Fitting an antibody to the strand and loops of TusB

An arginine stands out on one face of TusB, a protein of the Enterobacterales: it is a positive charge on a strand, flanked by hydrophobic residues, with acidic ones close by. The binder is an antibody Fv. Every structure here, and every verdict on whether binding rises, falls or holds, comes from computation rather than measurement.

Target: MLHTLRHSPFQCDFSALLRMLGPDDDLLMLEDGVIAALSATESLRALQASGAALFALGDDLVARGLSRYIPVEIRLVDYNGFVALAVKNPQQMVW

Starting Fv: VH: QVHLVQSGAEVKEPGSSVTVSCKASGGISSYDIISWVRQAPGQGLEWMGGIIPVYGTATSAQRFQGRVTFTADESTTTVYMDLSSLRSDDTAVYYCARAQLPDEDSGYKFLTGPLISWGQGTLVTVSS VL: EIVMTQSPATLSLSSGERATLSCRASRSVDDDLAWYQQKPGQAPRLLIYDASTLITGFSARFAGSGSGTEFTLTISSLQSEDSAIYYCQQYDDGSPTTFGQGTKVEIK

Computed backbone of the complex, before any changes:
Amino acid sequence: MLHTLRHSPFQCDFSALLRMLGPDDDLLMLEDGVIAALSATESLRALQASGAALFALGDDLVARGLSRYIPVEIRLVDYNGFVALAVKNPQQMVW
Amino acid sequence: QVHLVQSGAEVKEPGSSVTVSCKASGGISSYDIISWVRQAPGQGLEWMGGIIPVYGTATSAQRFQGRVTFTADESTTTVYMDLSSLRSDDTAVYYCARAQLPDEDSGYKFLTGPLISWGQGTLVTVSS
Amino acid sequence: EIVMTQSPATLSLSSGERATLSCRASRSVDDDLAWYQQKPGQAPRLLIYDASTLITGFSARFAGSGSGTEFTLTISSLQSEDSAIYYCQQYDDGSPTTFGQGTKVEIK
Repeated sequence: MLHTLRHSPFQCDFSALLRMLGPDDDLLMLEDGVIAALSATESLRALQASGAALFALGDDLVARGLSRYIPVEIRLVDYNGFVALAVKNPQQMVW
Repeated sequence: QVHLVQSGAEVKEPGSSVTVSCKASGGISSYDIISWVRQAPGQGLEWMGGIIPVYGTATSAQRFQGRVTFTADESTTTVYMDLSSLRSDDTAVYYCARAQLPDEDSGYKFLTGPLISWGQGTLVTVSS
Repeated sequence: EIVMTQSPATLSLSSGERATLSCRASRSVDDDLAWYQQKPGQAPRLLIYDASTLITGFSARFAGSGSGTEFTLTISSLQSEDSAIYYCQQYDDGSPTTFGQGTKVEIK
């Protein structure tokens, strides 16, 4: 399943997202959701513990000046990469 | 992690050429660099160059310039290393590995960074 | 070209001992330094990047330190699965990337 996180973990039901994430899922962080991927945060540790593949839209990081603060384990994607994730996953959930 | 799968081992004669392929499961974005590193038997690691597959921007280490070419297919999911004019000291395991640019507009001269994910390696043996 | 020199060439220790691996750059690379672990018959694995940032999945027994020209990898309590060759790599954006020649860590 593709999960798209568009909101800061402080402005959505992040606990519900964490309960649903598993090793077969893809998580794309975009818009303010990219804040969940910041290094040395509890939100990042929790996401990494889920076993899901973790992605962030690079343009949204650049726009927020955050590109330097994302660990290398988070895969940066462009818009075509977002489309590819949506095509790969028959189901999507938005957060 | 990104899974990189390389083509199988090859045995070559001196003066010939080899192509090693590297396929990325999960695709490749404009933020991805595919670097190539080789390791001769019992020796250390040697960087050969790299490519940004989405843009086709490539660079090679000076000692390989004129002999190595990096390309990607139209879908940009598979990258190729072509090494020509093979000689016995080209016998090595050839690795592809993924690095990541901080943004897609970066014009890094050498396409370098930490190598986050590695292919399994491809043994190329050049008979003497 | 930036030359990376590792020492010692081989480090033979008992299980539970502290391993200290050194990597020296011929000129400053700031913190643009990675460490790799390579076991026989396997590809290298990224262990540490930016001198001190540990990759998720490796034990906290591994620690990287240093900046500029002098770097250290420490394994606080050596275990049998840590037997490998360890390589440092510089990736200064003004230079082609280069690797050290490796340090082999083995258990007596």

H: and L: mark the binder's heavy and light chains, each numbered sequentially rather than by an antibody scheme; unprefixed residues belong to the target. The arginine is Arg75, which forms a salt bridge with H:Asp32. CDR-H1 runs along Arg75 to Asp78, CDR-H3 meets Val72, Ile74 and Leu76, and the light chain reaches Gln48, Val72 and Glu73. Each variant is built on and compared with the best design so far, the incumbent.

With H:p.Ser29Pro + H:p.Tyr31Trp, predicted binding is greatly reduced. In CDR-H1, H:Ser29 hydrogen-bonds to the Leu76 backbone and touches Val77, while H:Tyr31 lies against Gly58, Leu76, Val77 and Asp78 and hydrogen-bonds to Asp59. Both replacements remove a hydroxyl, but the model cannot place the variant reliably, and the blame cannot be divided.

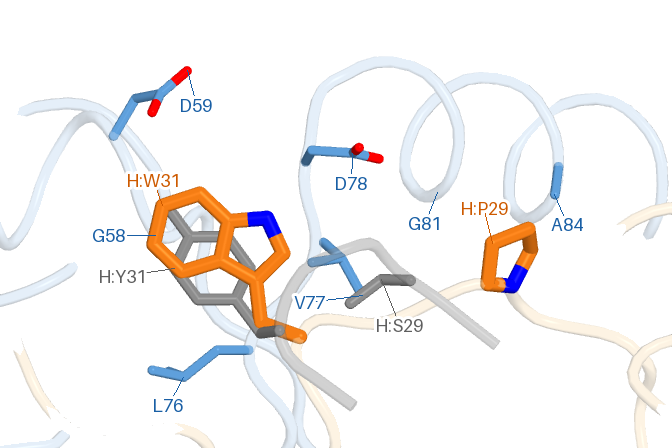
H:p.Ser29Pro + H:p.Tyr31Trp near Asp59, Leu76 and Val77, with old side chains gray, new ones orange and target residues blue. Throughout, dashed lines are the polar contacts of just the one model drawn; the text counts only contacts that most of the models share.

H:p.Gln100Asn leaves predicted binding about unchanged. In CDR-H3, the glutamine hydrogen-bonds to the backbone of Ile74 and Leu76 and rests on Leu76. Asparagine, one carbon shorter, only grazes Val72. The contacts do not explain why this loss costs so little, and the incumbent stays.

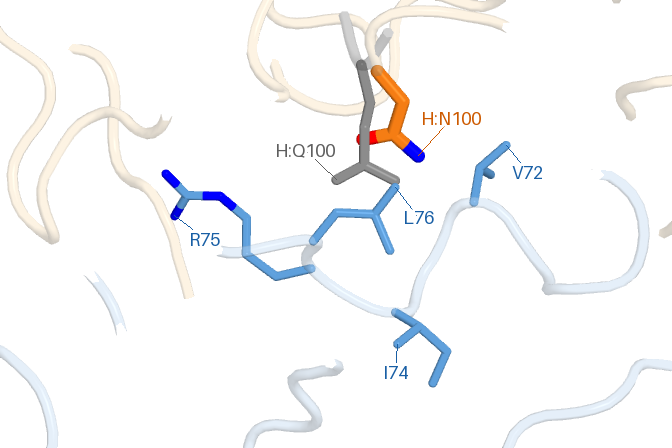
H:p.Gln100Asn beside Val72, Ile74 and Leu76.

H:p.Pro102His is predicted to improve binding greatly. The proline, also in CDR-H3, merely brushes Ser67 and Leu76. Histidine makes a backbone hydrogen bond to Ser67 and leans against Arg68. Replacing proline frees the backbone and provides a flat ring, which probably lets this loop engage the target's loop. The variant becomes the incumbent.

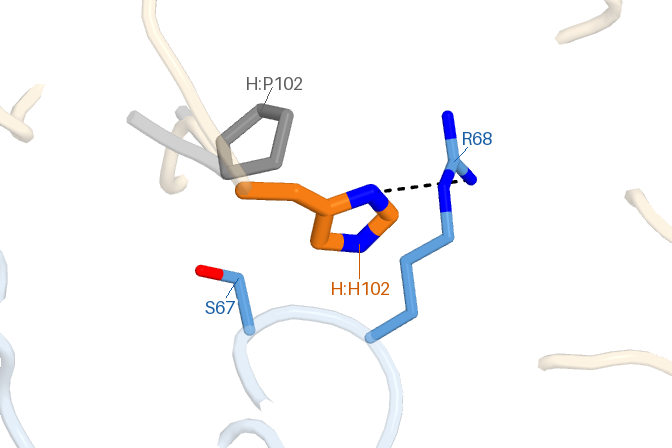
H:p.Pro102His with Ser67 and Arg68.

The variant H:p.Tyr31His + H:p.Ser106Trp is far less likely to bind, by the model. No dependable complex emerges. H:Ser106 in CDR-H3 has no lasting target contact to lose, whereas histidine may be too short to reach Asp59 as tyrosine does. The bulky tryptophan could also contribute.

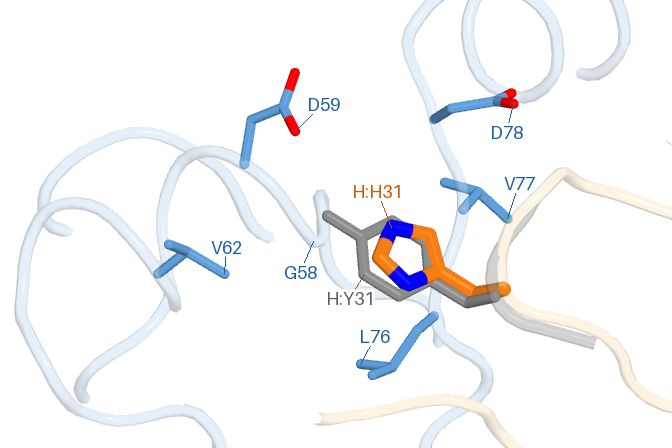
H:p.Tyr31His, one replacement of the pair, near Gly58, Asp59 and Leu76.

Predicted affinity decreases sharply with H:p.Tyr31Asn. Again the binding arrangement is uncertain, but here a single replacement is responsible. A short amide apparently cannot stand in for a ring that covers Gly58 and Leu76 while carrying a hydroxyl out to Asp59.

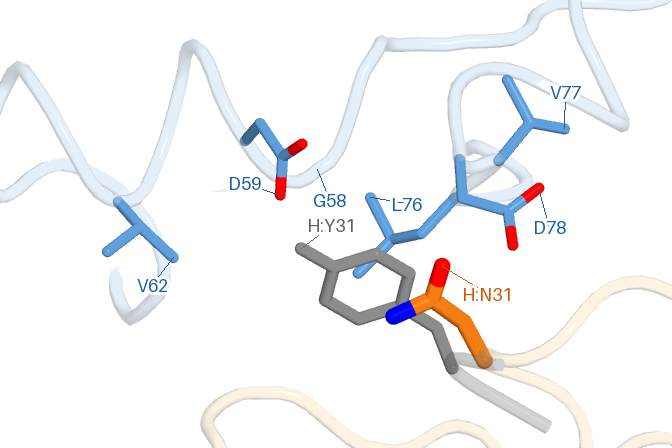
H:p.Tyr31Asn among Gly58, Asp59, Leu76 and Val77.

H:p.Glu104Pro is expected to help. Neither residue makes a steady target contact from this CDR-H3 position, yet H:Asp103 now meets Val62 and H:Tyr31 gains a hydrogen bond to the Gly58 backbone. Proline may steady the loop. It also removes a negative charge that sits near Asp59 and Asp78 in the starting design. The replacement joins H:His102 in the incumbent.

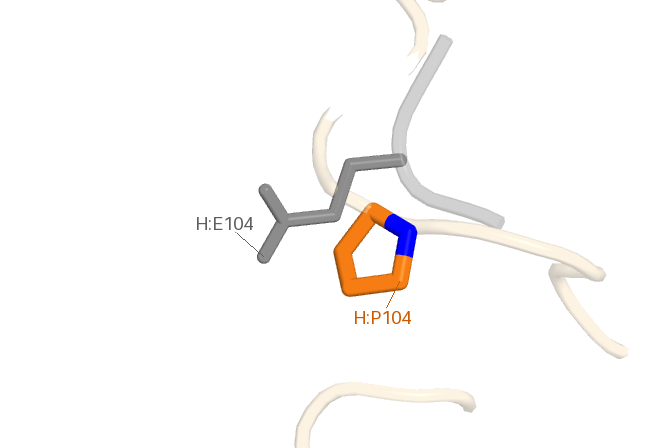
H:p.Glu104Pro, with no target residue close enough to draw.

H:p.Leu101Ser is predicted to impair binding. Leucine and serine alike only skim Leu76, but neighbouring contacts disappear: H:His102 leaves Arg68 and H:Asp103 leaves Val62. The leucine's bulk probably supports the shape of CDR-H3, so a residue can matter while hardly meeting the target.

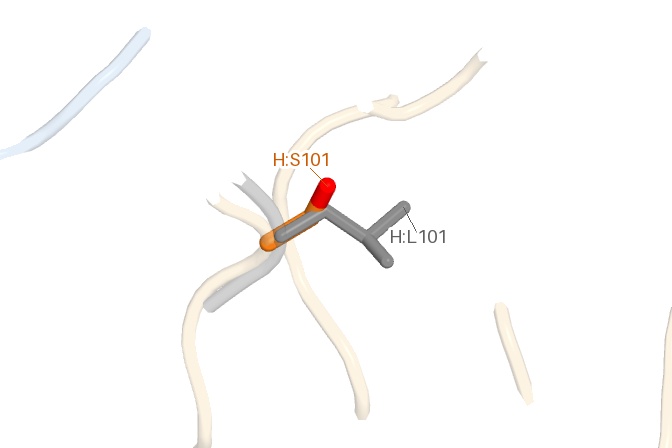
H:p.Leu101Ser, with no target residue near enough to show.

For H:p.Tyr31His + H:p.Gln100Asn, predicted binding is reduced. Histidine still lies against Gly58 and Leu76 but loses the tyrosine's hydrogen bonds and its hold on Val77. Asparagine touches Leu76 without bonding to the strand. Elsewhere, H:Gly26 lets go of Arg75, and H:His102 trades its Ser67 hydrogen bond and Arg68 contact for simple contact with Ser67. Since H:Asn100 alone is neutral in an earlier background, suspicion falls on the histidine, though this pair cannot prove it.

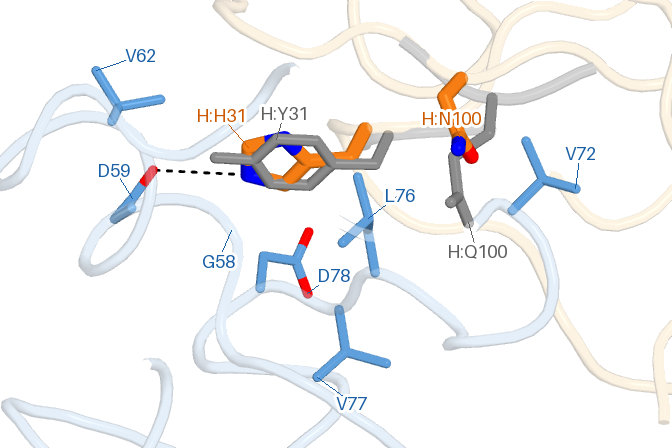
H:p.Tyr31His + H:p.Gln100Asn with Gly58, Asp59, Val72 and Leu76.

H:p.Ser30Gly makes little difference to predicted affinity. This CDR-H1 serine hydrogen-bonds to Asp78 through both backbone and side chain. Glycine keeps the backbone bond, which suggests the hydroxyl is dispensable. The incumbent keeps its serine.

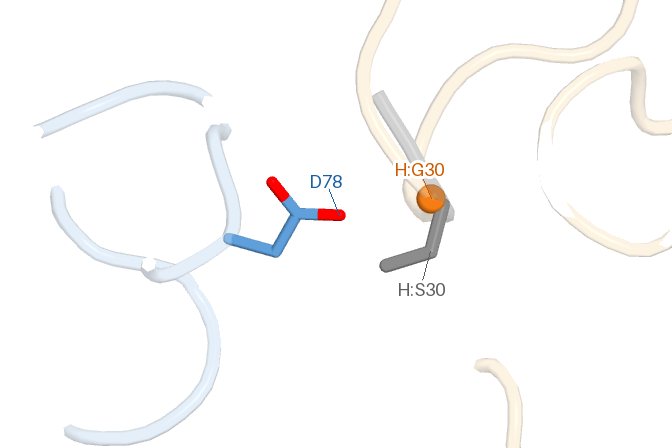
H:p.Ser30Gly next to Asp78.

H:p.Ser29Arg is expected to hurt. Arginine touches Val77 but gives up the serine's bond to the Leu76 backbone and brings a positive charge close to Arg75. The backbone bond from H:Ser30 to Asp78 also goes, as does the bond from H:Tyr31 to Gly58. Both repulsion and bulk plausibly unsettle CDR-H1.

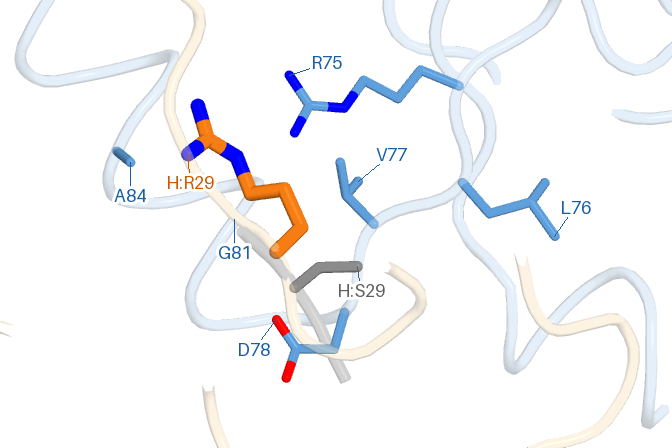
H:p.Ser29Arg alongside Arg75, Leu76 and Val77.

By the model, H:p.Ser29Asn + H:p.Ile116Phe is less likely to bind. Asparagine preserves the bond to Leu76 and adds contact with Val77 and Asp78. In CDR-H3, phenylalanine rests on Val72 as isoleucine does, and H:His102 gains contact with Ser67. These contacts do not account for the decline, and either larger side chain could be the cause.

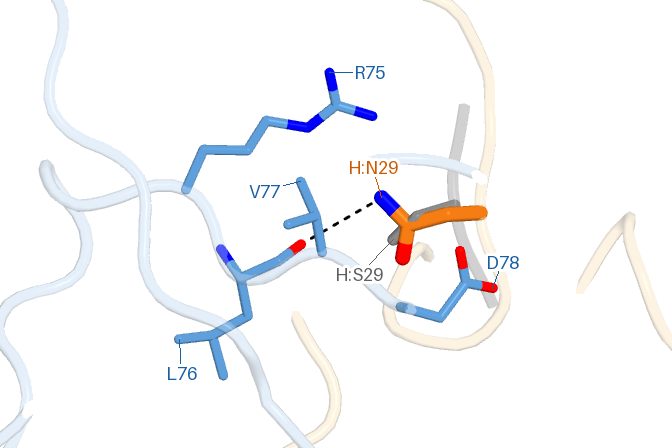
H:p.Ser29Asn, one replacement of the pair, beside Leu76, Val77 and Asp78.

When H:p.Tyr31Asn is tried on the present incumbent, predicted affinity decreases steeply. Asparagine retains only contact with Leu76, abandoning Gly58, Asp59 and Val77, and H:His102 loses its hydrogen bond to Ser67 and its contact with Arg68. The tyrosine seems to anchor more of the interface than it touches.

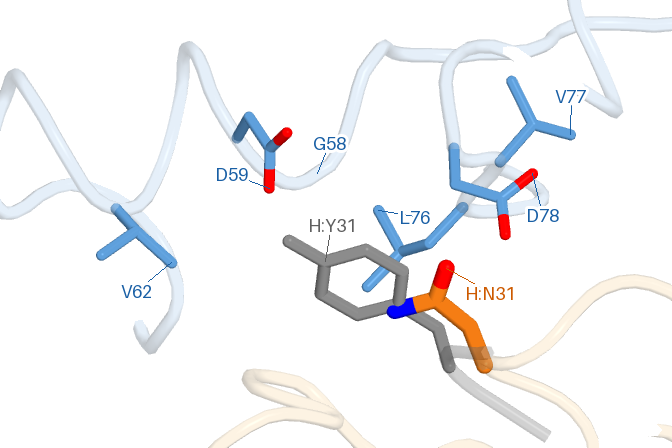
H:p.Tyr31Asn near Gly58, Asp59, Leu76 and Val77.

L:p.Thr56Pro reduces predicted binding. In CDR-L2, threonine hydrogen-bonds to Glu73 through its side chain and its backbone. Proline has neither a hydroxyl nor a backbone NH and simply sits against the glutamate, probably leaving that carboxylate short of donors.

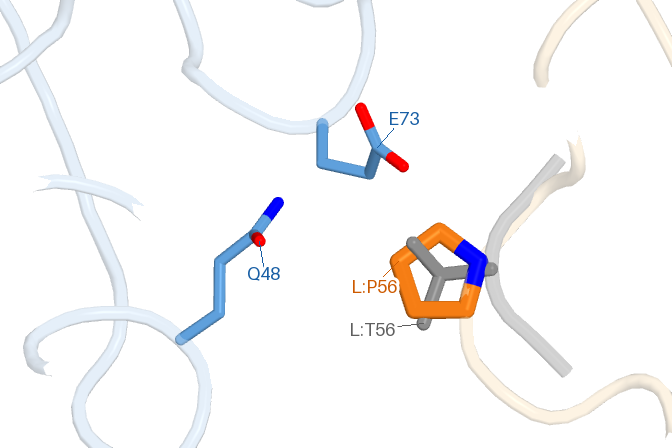
L:p.Thr56Pro with Gln48 and Glu73.

H:p.Ser29Ile is predicted to impair binding severely. Isoleucine cannot make the serine's bond to Leu76 and only brushes Arg75. As with arginine, H:Ser30 loses its backbone bond to Asp78 and H:Tyr31 its bond to Gly58. That an uncharged residue does this suggests size and hydrogen bonding matter here, beyond charge.

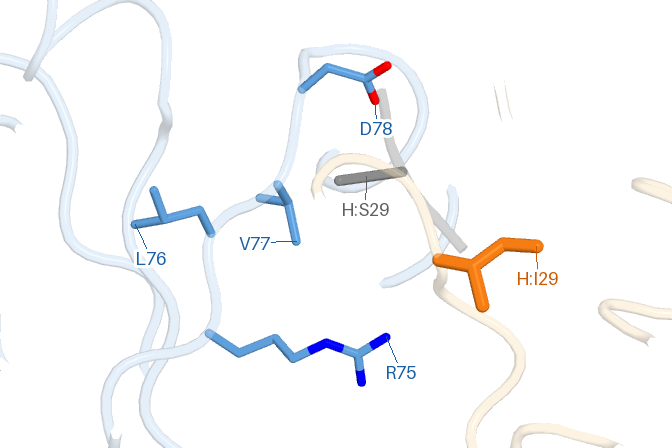
H:p.Ser29Ile beside Arg75, Leu76 and Val77.

With H:p.Thr112Asn + H:p.Gly113Arg, predicted binding is improved. Neither original CDR-H3 residue touches the target consistently; afterwards, asparagine still does not, and arginine just reaches Val72. So slight a contact hardly explains the gain. An effect on loop shape is possible, but neither replacement can be credited alone. Both enter the incumbent.

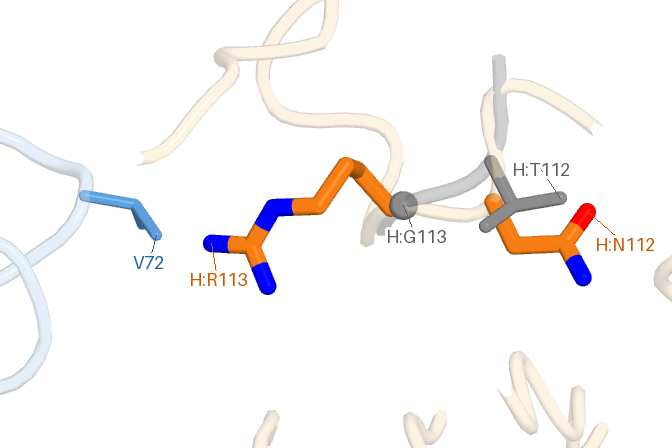
H:p.Thr112Asn + H:p.Gly113Arg with Val72.

The best design overall therefore carries H:p.Pro102His + H:p.Glu104Pro + H:p.Thr112Asn + H:p.Gly113Arg, all in CDR-H3. Its interface is modelled with confidence, and it is predicted to bind far better than the start.

Final Fv: VH: QVHLVQSGAEVKEPGSSVTVSCKASGGISSYDIISWVRQAPGQGLEWMGGIIPVYGTATSAQRFQGRVTFTADESTTTVYMDLSSLRSDDTAVYYCARAQLHDPDSGYKFLNRPLISWGQGTLVTVSS VL: EIVMTQSPATLSLSSGERATLSCRASRSVDDDLAWYQQKPGQAPRLLIYDASTLITGFSARFAGSGSGTEFTLTISSLQSEDSAIYYCQQYDDGSPTTFGQGTKVEIK

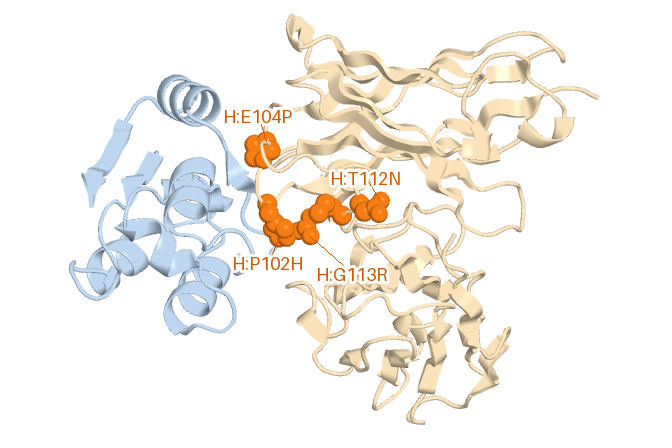
The final complex, with TusB pale blue, the Fv pale orange and side chains that differ from the start as orange spheres.

The predictions favor a binder that follows the strand from Arg75 to Asp78 closely. They favor tyrosine at H:31, with its ring against Gly58, Leu76 and Val77 and its hydroxyl available to Asp59, and a small hydrogen-bonding serine at H:29 for the Leu76 backbone. Glu73 is best served by donors such as those of L:Thr56. The salt bridge from H:Asp32 to Arg75 and the contact of L:Tyr49 with Val72 persist, though neither is tested. H:30 tolerates glycine, and H:100 on its own tolerates a shorter amide.

In CDR-H3, the model prefers histidine at H:102 facing Ser67 and Arg68, supported by a bulky leucine at H:101 and by proline rather than glutamate at H:104, along with the H:Asn112 and H:Arg113 pair. It disfavors shrinking H:31 or H:101, placing large or positive side chains at H:29 beside Arg75, and putting proline at L:56, where the target's glutamate needs a hydrogen-bond partner.